The nanobody in this study covered a patch of β-strands and neighboring loops on an avidin/streptavidin-family protein from Shewanella denitrificans. The patch mixes small polar side chains with a few hydrophobic ones and an arginine, and it extends to the end of the chain. All structures were computed rather than measured, and every effect on binding reflects a prediction model's judgment of the interface.

Target sequence: MAMAQELTAMSAWVNQDGSTLYINSINAQGELTGSYINRAAGFACQNSPYPVNGWVFGTAISFSTKWLNSVESCNSITSWSGFYINTGGQGKISTLWQLVVNGSSSPSQILKGQDVFSQTSA

Starting nanobody: DVQLVESGGGLVQPGGSLRLSCAYSGSTSGIIIMDWYRQAPGKERELVAGITYGLPGTADSTNYADSVKGRFTISRDSAKNTVYLQMNSLKPEDTAVYYCNAFVRTEYGVEQYWGQGTQVTVSS

Co-folded model of the target and the binder:
Amino acid sequence: MAMAQELTAMSAWVNQDGSTLYINSINAQGELTGSYINRAAGFACQNSPYPVNGWVFGTAISFSTKWLNSVESCNSITSWSGFYINTGGQGKISTLWQLVVNGSSSPSQILKGQDVFSQTSA
Amino acid sequence: DVQLVESGGGLVQPGGSLRLSCAYSGSTSGIIIMDWYRQAPGKERELVAGITYGLPGTADSTNYADSVKGRFTISRDSAKNTVYLQMNSLKPEDTAVYYCNAFVRTEYGVEQYWGQGTQVTVSS
């Protein structure tokens, strides 16, 4: 079921900072692949696509990127966990995220925040 | 593949206006984001404005650098395969080469394509 009736392959989602999650595929087991284009102020690794992997289970979603591509490395990983809702035909993914820099040794060093993505597409 | 060609740059006085165009061609149905960047002499290239294409029947989403908010407007005309940057109230610090950039979806992810750039010079 493609299915989660709201989360579909080949869809784009933009958050409050202008960053984009592109969902490329969701397979029958709920495995998600995609790309992330970061535009958040205060973090490097902007304006180029980073690979995303994650899971969809009904309206629940999680995904992560390692901040390494052919353009830049930010020596860190971000994971988002959240949920999908549809209001008036406009899909949203509300998430909490954590960012861990390589070499962290205490949970207090884990950065965290919230991102809300709104569905867009070509 | 997508090809991008910028136009509309030139010399303008402070307080003036210019409209840049980015014509795109090729495999354009996969475009999800079109951006304008600029690079001033001796500086890093920076994002100026972006437009993320909406689903059919929905509005596009736009994003602007703080330094241009309220002065610049990004828009598109999909019938003409063109993205525009309307630049008003231009200042000398807006002097730069302006580049168009496209993010294009593929079956393996997102690829990024660049134009050659167009010069904008704001001088008194």

Residues are numbered sequentially along each chain, without an antibody numbering scheme. All substitutions were in the binder, and each design was built on and compared with the best so far, called the working design.

At the start, the binder's CDR1 loop set Ile32 and Ile33 against target Tyr22 and Thr20, while its Asp35 formed a salt bridge with target Arg39. CDR2 met target Gln119 and Thr120, and CDR3 spread from target Met10 across Ile37 to the loop from Asn47 to Pro49.

## Design 1: position 29

Aspartate in place of Ser29 left predicted binding about the same. Neither side chain at this CDR1 position held a steady contact with the target, so the new charge probably faced solvent. The starting sequence remained the working design.

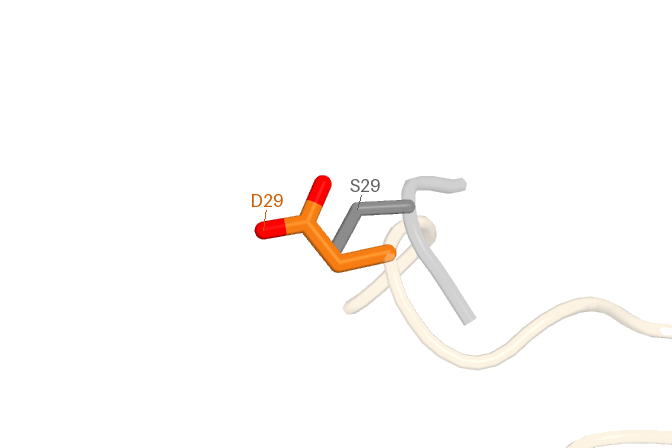
Aspartate in place of Ser29, with no target residue near enough to draw; close-ups show old side chains in gray, new ones in orange and target residues in blue. The close-ups each come from a single predicted structure, whose polar contacts are dashed; the text goes by what most predictions agree on, which may be fewer bonds.

## Design 2: position 32

Valine in place of Ile32 had a neutral predicted effect and was not kept. The shorter side chain still rested on target Tyr22. Binder Tyr53 and Arg105 gained hydrogen bonds to the target while binder Ile33 left target Thr20, with no net benefit.

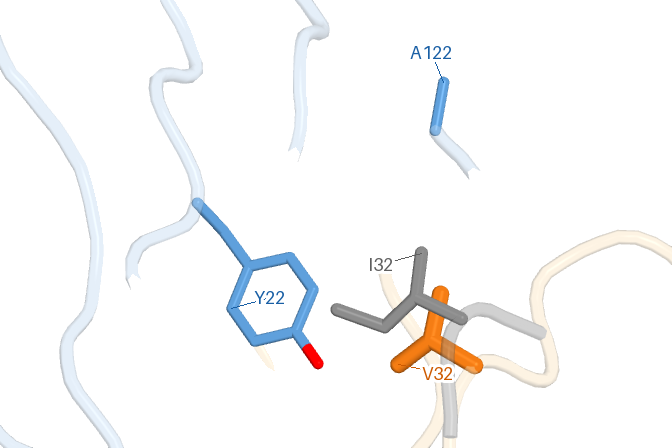
Valine in place of Ile32, with target Tyr22 and Ala122.

## Design 3: position 109

Valine in place of Gly109 made the nanobody far less likely to bind, by the model, and was dropped. This CDR3 glycine had only grazed target Ser35, and the variant could not be placed reliably on the target. Glycine fits tight spaces and allows backbone angles that valine resists, so the loop may have needed either property.

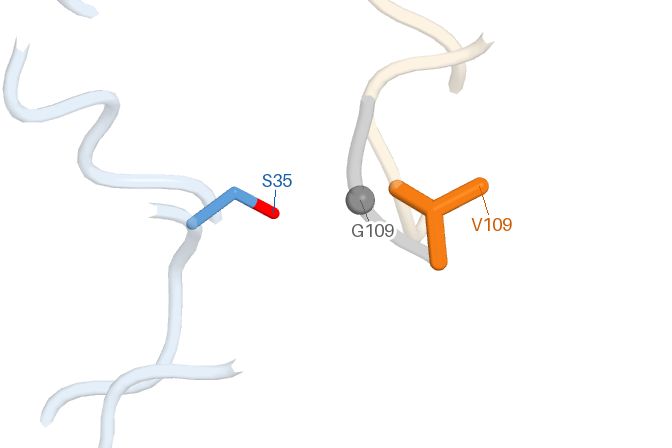
Valine in place of Gly109, with target Ser35.

## Design 4: positions 52 and 55

Isoleucine in place of Thr52, together with valine in place of Leu55, gave weaker predicted binding. In CDR2, Ile52 kept the contact with target Thr120 and added Val14. Val55, however, lost leucine's hold on target Gln119 and merely brushed Thr120. Lost reach may have outweighed the gain, but the two effects could not be separated, and neither substitution was kept.

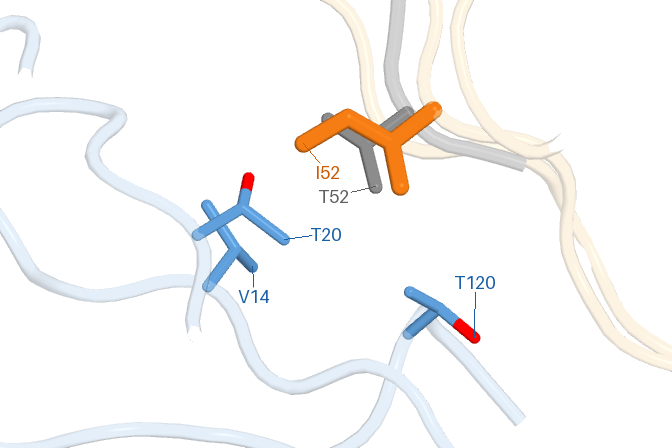
Isoleucine in place of Thr52, with target Val14, Thr20 and Thr120.

## Design 5: position 32

Phenylalanine in place of Ile32 was predicted to stabilize the complex. Where isoleucine had leaned on target Tyr22, the ring lay against target Ala12, and binder Arg105 gained a contact with target Ala122. Alanine's small side chain leaves room above a strand, which a broad ring could plausibly cover better than isoleucine or valine. This became the working design.

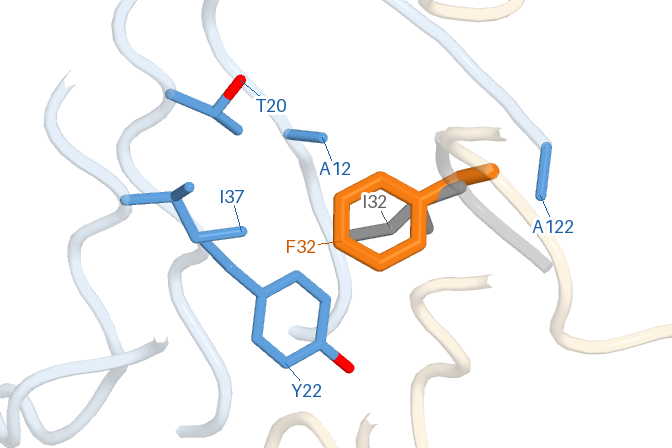
Phenylalanine in place of Ile32, with target Ala12, Thr20, Tyr22, Ile37 and Ala122.

## Design 6: positions 55 and 105

With proline in place of Leu55 and methionine in place of Arg105, the predicted effect was positive. Met105 in CDR3 kept arginine's contacts with target Tyr22 and Ala122 and added Ser11 and Ala12. A flexible, uncharged chain may suit that largely nonpolar spot, which offers arginine no acidic partner. Pro55 met target Ser118, whereas leucine had lain along Gln119 to Ser121.

Binder Phe32 also gained target Thr20 and Ile37, and binder Ile33 moved from Thr20 to Ile37, although binder Tyr37 and Thr52 lost contacts. Both substitutions were carried forward and shared the credit.

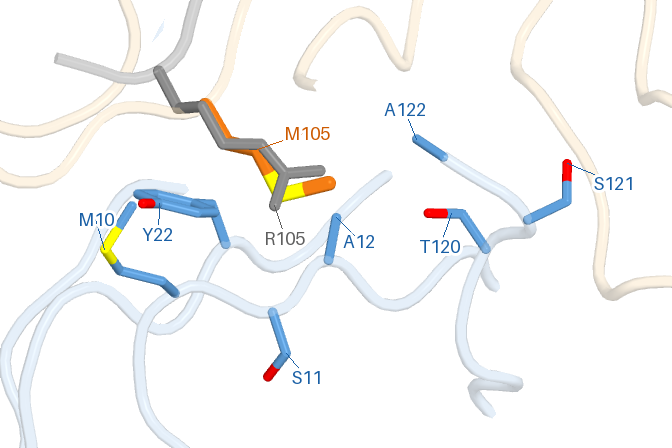
Methionine in place of Arg105, with target Ser11, Ala12, Tyr22 and Ala122 among the residues drawn.

## Design 7: position 53

Tryptophan in place of Tyr53 strengthened predicted binding. Tyrosine had only skimmed target Val14 and Thr120 to Ala122, but the larger ring settled against Ala122, probably burying more nonpolar surface. Binder Asn63 came against target Arg39, while binder Thr52 lost hydrogen bonds to that arginine and to the backbone of target Gly18. Trp53 joined the working design.

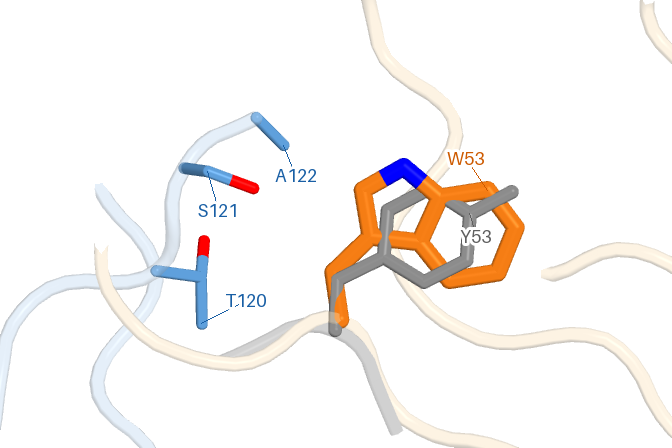
Tryptophan in place of Tyr53, with target Thr120, Ser121 and Ala122.

## Design 8: position 106

Isoleucine in place of Thr106 was predicted to destabilize the complex severely and was not kept. The backbone hydrogen bond to target Tyr22 survived, but binder Met105 lost target Ala12 and binder Asn63 lost its packing against target Arg39. These shifts hardly explain so large a drop. Threonine's hydroxyl or smaller size may have helped shape CDR3.

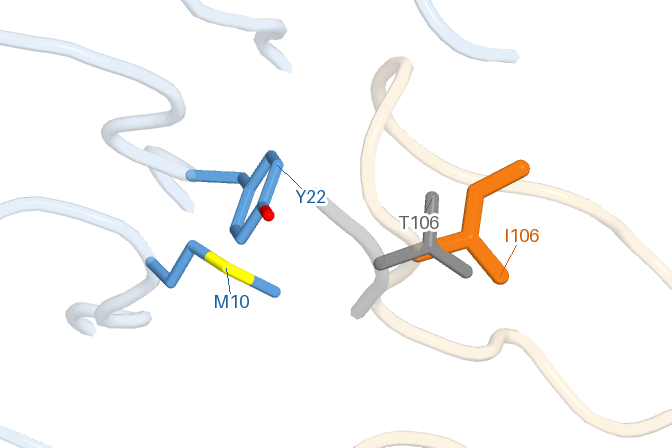
Isoleucine in place of Thr106, with target Met10 and Tyr22.

## Design 9: positions 35 and 109

Valine in place of Asp35, with serine in place of Gly109, made binding far less likely, by the model. Asp35 had formed the salt bridge with target Arg39, and the Gly109 backbone had hydrogen-bonded to target Asn24. The variant had no trustworthy docked position. Valine cannot pair with a charge, and replacing this glycine had already been costly, so either substitution could have been responsible. Both were discarded.

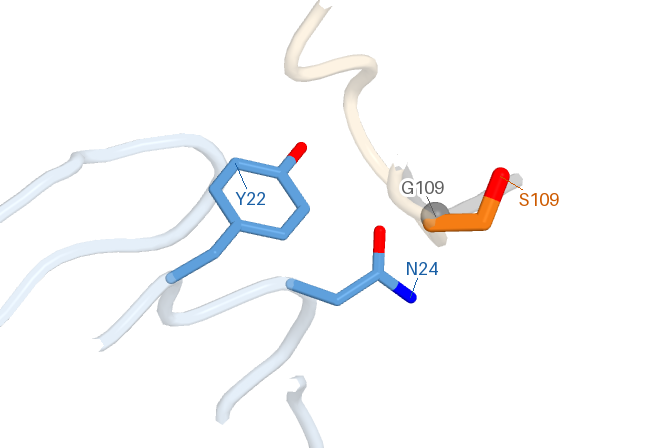
Serine in place of Gly109, with the variant laid onto the earlier design's pose beside target Tyr22 and Asn24.

## Design 10: position 52

Valine in place of Thr52 made no appreciable difference to predicted binding. Similar in shape to threonine, it kept the contact with target Val14 and added Thr20, while nearby contacts were traded in both directions. The hydroxyl therefore seemed dispensable here, but the working design retained threonine.

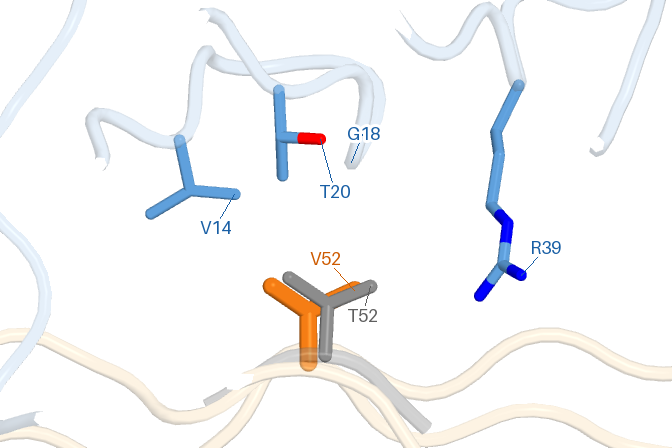
Valine in place of Thr52, with target Val14, Gly18, Thr20 and Arg39.

## Design 11: positions 31 and 50

Threonine in place of Ile31 and serine in place of Gly50 together had a strongly negative predicted effect. Position 31 stayed in only light contact with target Ala122. Ser50 made a hydrogen bond to target Arg39, which glycine had just brushed, but binder Asn63 lost its own bond to that arginine. Binder Phe32 and Ile33 also both left target Ile37. The new bond may have come at the expense of better interactions, and the pair was dropped.

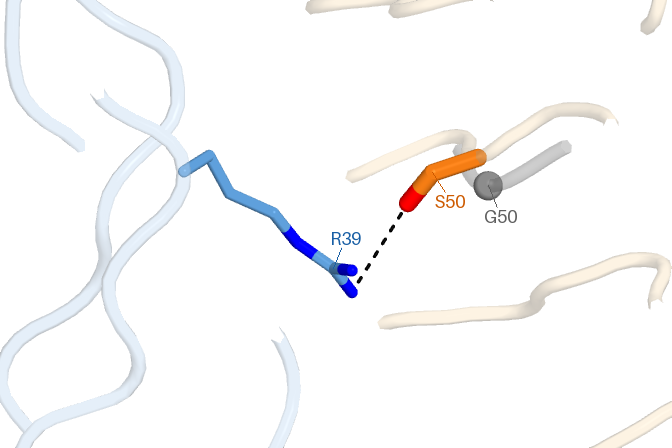
Serine in place of Gly50, with target Arg39.

## Design 12: position 55

Isoleucine in place of Pro55 greatly weakened predicted binding and was set aside. Proline had rested against target Gln90 and Ser118, whereas isoleucine lay along Gln119 to Ser121. Despite some new contacts, including a backbone hydrogen bond from binder Trp53 to target Ser121, Trp53 came off target Ala122, and binder Phe32 and Ile33 came off target Ile37. Proline's rigid ring may have held CDR2 in a shape that supported this packing.

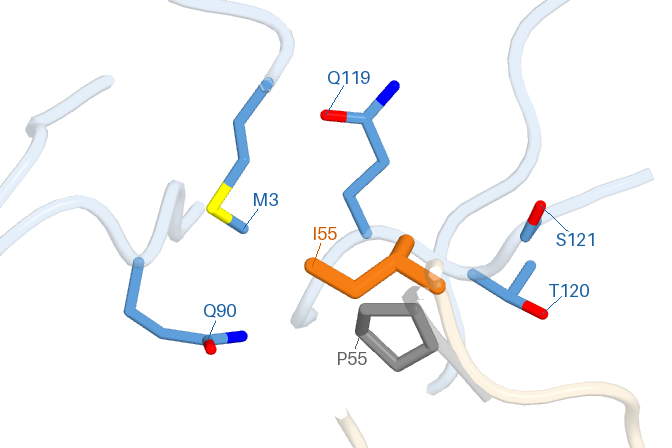
Isoleucine in place of Pro55, with the old binder laid onto the new pose near target Gln90, Gln119, Thr120 and Ser121.

## Design 13: positions 31 and 32

Tryptophan in place of Ile31, combined with glycine in place of Phe32, left the nanobody much less likely to bind, by the model. Phe32 had covered target Ala12, Thr20 and Ile37, and Ile31 had grazed target Ala122. Neither replacement found a lasting contact. Losing the phenylalanine ring was the likelier cause, though it was not tested alone, and the working design stayed as it was.

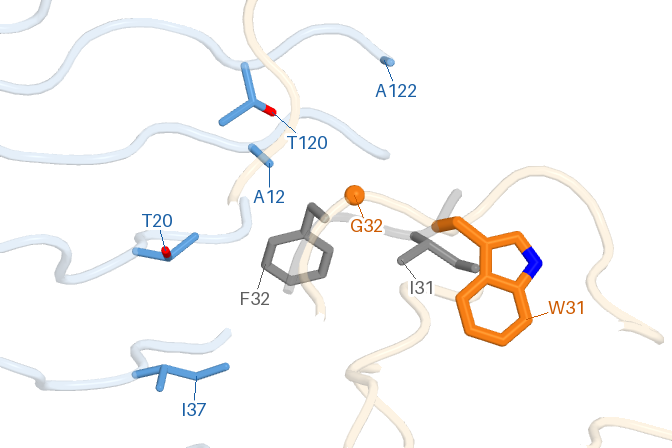
Glycine in place of Phe32 and tryptophan in place of Ile31, with target Ala12, Thr20, Ile37, Thr120 and Ala122.

## Design 14: positions 52 and 103

Tyrosine in place of Thr52 and tryptophan in place of Phe103 were predicted to destabilize the complex greatly. Tyr52 kept target Val14 and added hydrogen bonds to target Arg39 and the Gly18 backbone. Trp103 extended from target Ile37 onto Asn47, Ser48 and Pro49. Yet binder Phe32 lost target Thr20 and Ile37, and binder Ile33 also lost Ile37. The bulkier rings may have propped CDR1 away from the strands. Neither was kept.

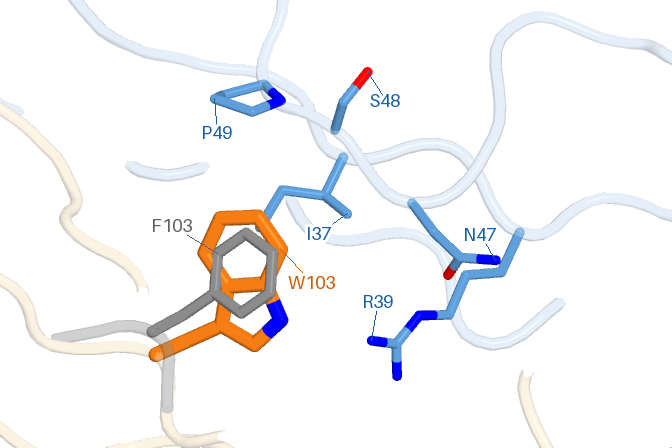
Tryptophan in place of Phe103, with target Ile37, Arg39, Asn47, Ser48 and Pro49.

## Design 15: positions 58 and 103

Glutamate in place of Thr58, along with methionine in place of Phe103, gave stronger predicted binding. Met103 kept the contact with target Ile37 and added Pro49, perhaps because a flexible chain fitted between them better than a ring. Binder Leu47 gained target Asn47, and binder Val110 gained target Pro49. Glu58 only just reached target Gln90, where threonine had made no steady contact. The contacts pointed to methionine without isolating its effect, and both substitutions entered the working design.

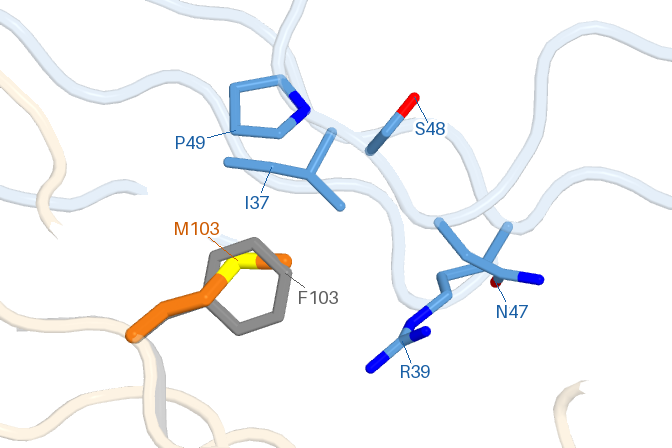
Methionine in place of Phe103, with target Ile37, Arg39, Asn47, Ser48 and Pro49.

## Design 16: position 112

Leucine in place of Gln112 left the predicted stability of the complex essentially unchanged. Leucine sat against target Pro49, which glutamine had only skimmed, but this contact at the edge of the interface may have buried too little to matter. Glutamine stayed.

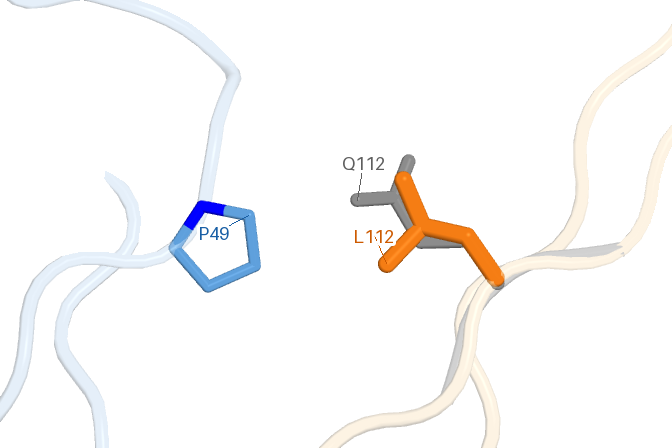
Leucine in place of Gln112, with target Pro49.

## Design 17: positions 106 and 110

For proline in place of Thr106 with leucine in place of Val110, the predicted effect was sharply negative. Position 106 again kept its backbone hydrogen bond to target Tyr22. Leu110 held target Tyr22 but lost valine's contact with Pro49, and binder Phe32 left target Ile37. As with isoleucine earlier, replacing Thr106 may have disturbed CDR3, although leucine could also have contributed. The pair was discarded.

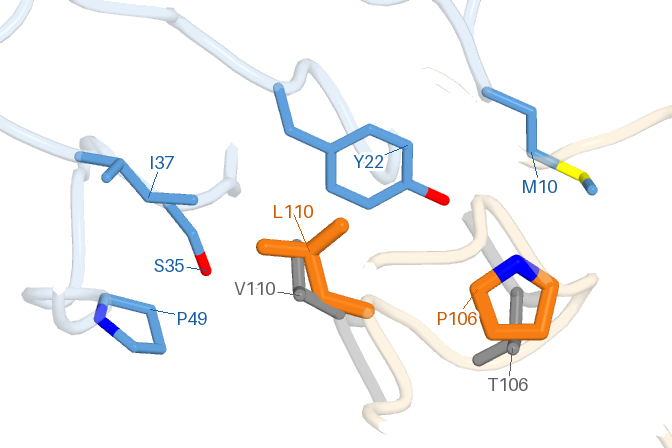
Leucine in place of Val110 and proline in place of Thr106, with target Met10, Tyr22, Ser35, Ile37 and Pro49.

## Design 18: position 55

Arginine in place of Pro55 weakened predicted binding and was not kept. Proline had touched the target only lightly in this working design, whereas arginine lay against target Gln119 and Thr120. Although contacts appeared elsewhere, binder Trp53 lost target Ala122, and the binder's Gly54 backbone lost its hydrogen bonds to target Ser121. As with isoleucine, this suggested that proline mattered mainly for loop shape.

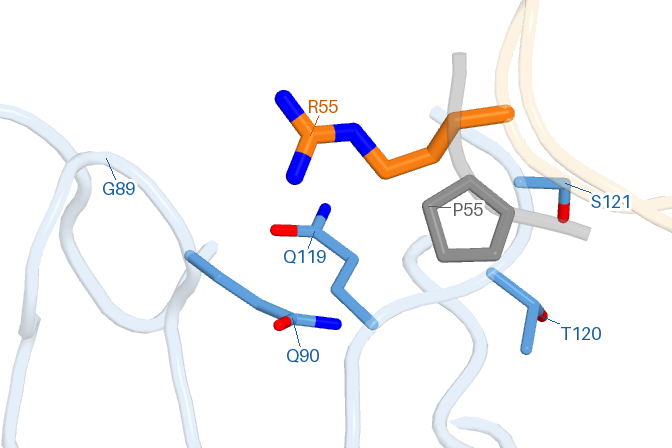
Arginine in place of Pro55, with the old binder laid onto the new pose near target Gln90, Gln119, Thr120 and Ser121.

## The resulting nanobody

The best overall was design 15, which carried Phe32, Trp53, Pro55, Glu58, Met103 and Met105. Its interface was modelled with confidence, and its predicted binding was far stronger than that of the starting nanobody.

Final sequence: DVQLVESGGGLVQPGGSLRLSCAYSGSTSGIFIMDWYRQAPGKERELVAGITWGPPGEADSTNYADSVKGRFTISRDSAKNTVYLQMNSLKPEDTAVYYCNAMVMTEYGVEQYWGQGTQVTVSS

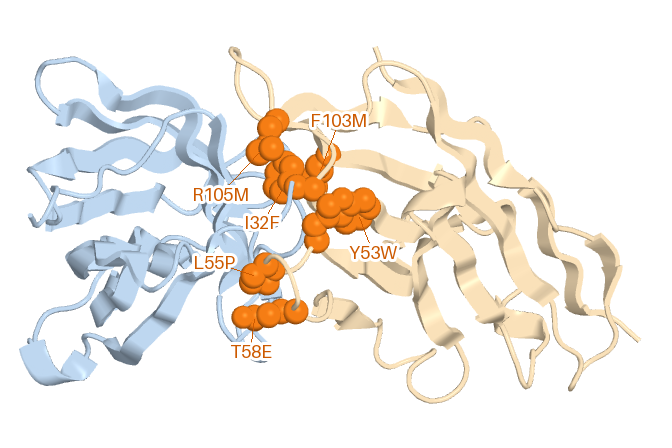
The whole final complex, with the target in pale blue, the binder in pale orange and the side chains that differ from the start as orange spheres.

The predictions favored well-fitted nonpolar cover over the target's strands. That meant an aromatic ring at binder position 32 across target Ala12, Thr20 and Ile37, with binder Ile33 beside it. Flexible methionines, each introduced with another substitution, suited position 103 against target Ile37 and Pro49 and position 105 against target Ser11, Ala12, Tyr22 and Ala122. Binder Val110 spanned target Tyr22 and Pro49.

At the end of the target chain, the model preferred tryptophan at binder position 53 against Ala122, and proline at 55, which appeared to position the Gly54 backbone for bonding to target Ser121. Position 52 accepted a small branched side chain against target Val14. The other polar anchors were binder Asp35 and Asn63 at target Arg39, and the backbones of binder Thr106 and Gly109 at target Tyr22 and Asn24.

The predictions argued against replacing the binder's Pro55, Thr106 or Gly109, and against bulky rings at 52 and 103 together. Above all, they disfavored changes that drew CDR1 off target Ile37 to make room for new contacts or hydrogen bonds, although losing the Phe32 contact alone was once tolerated.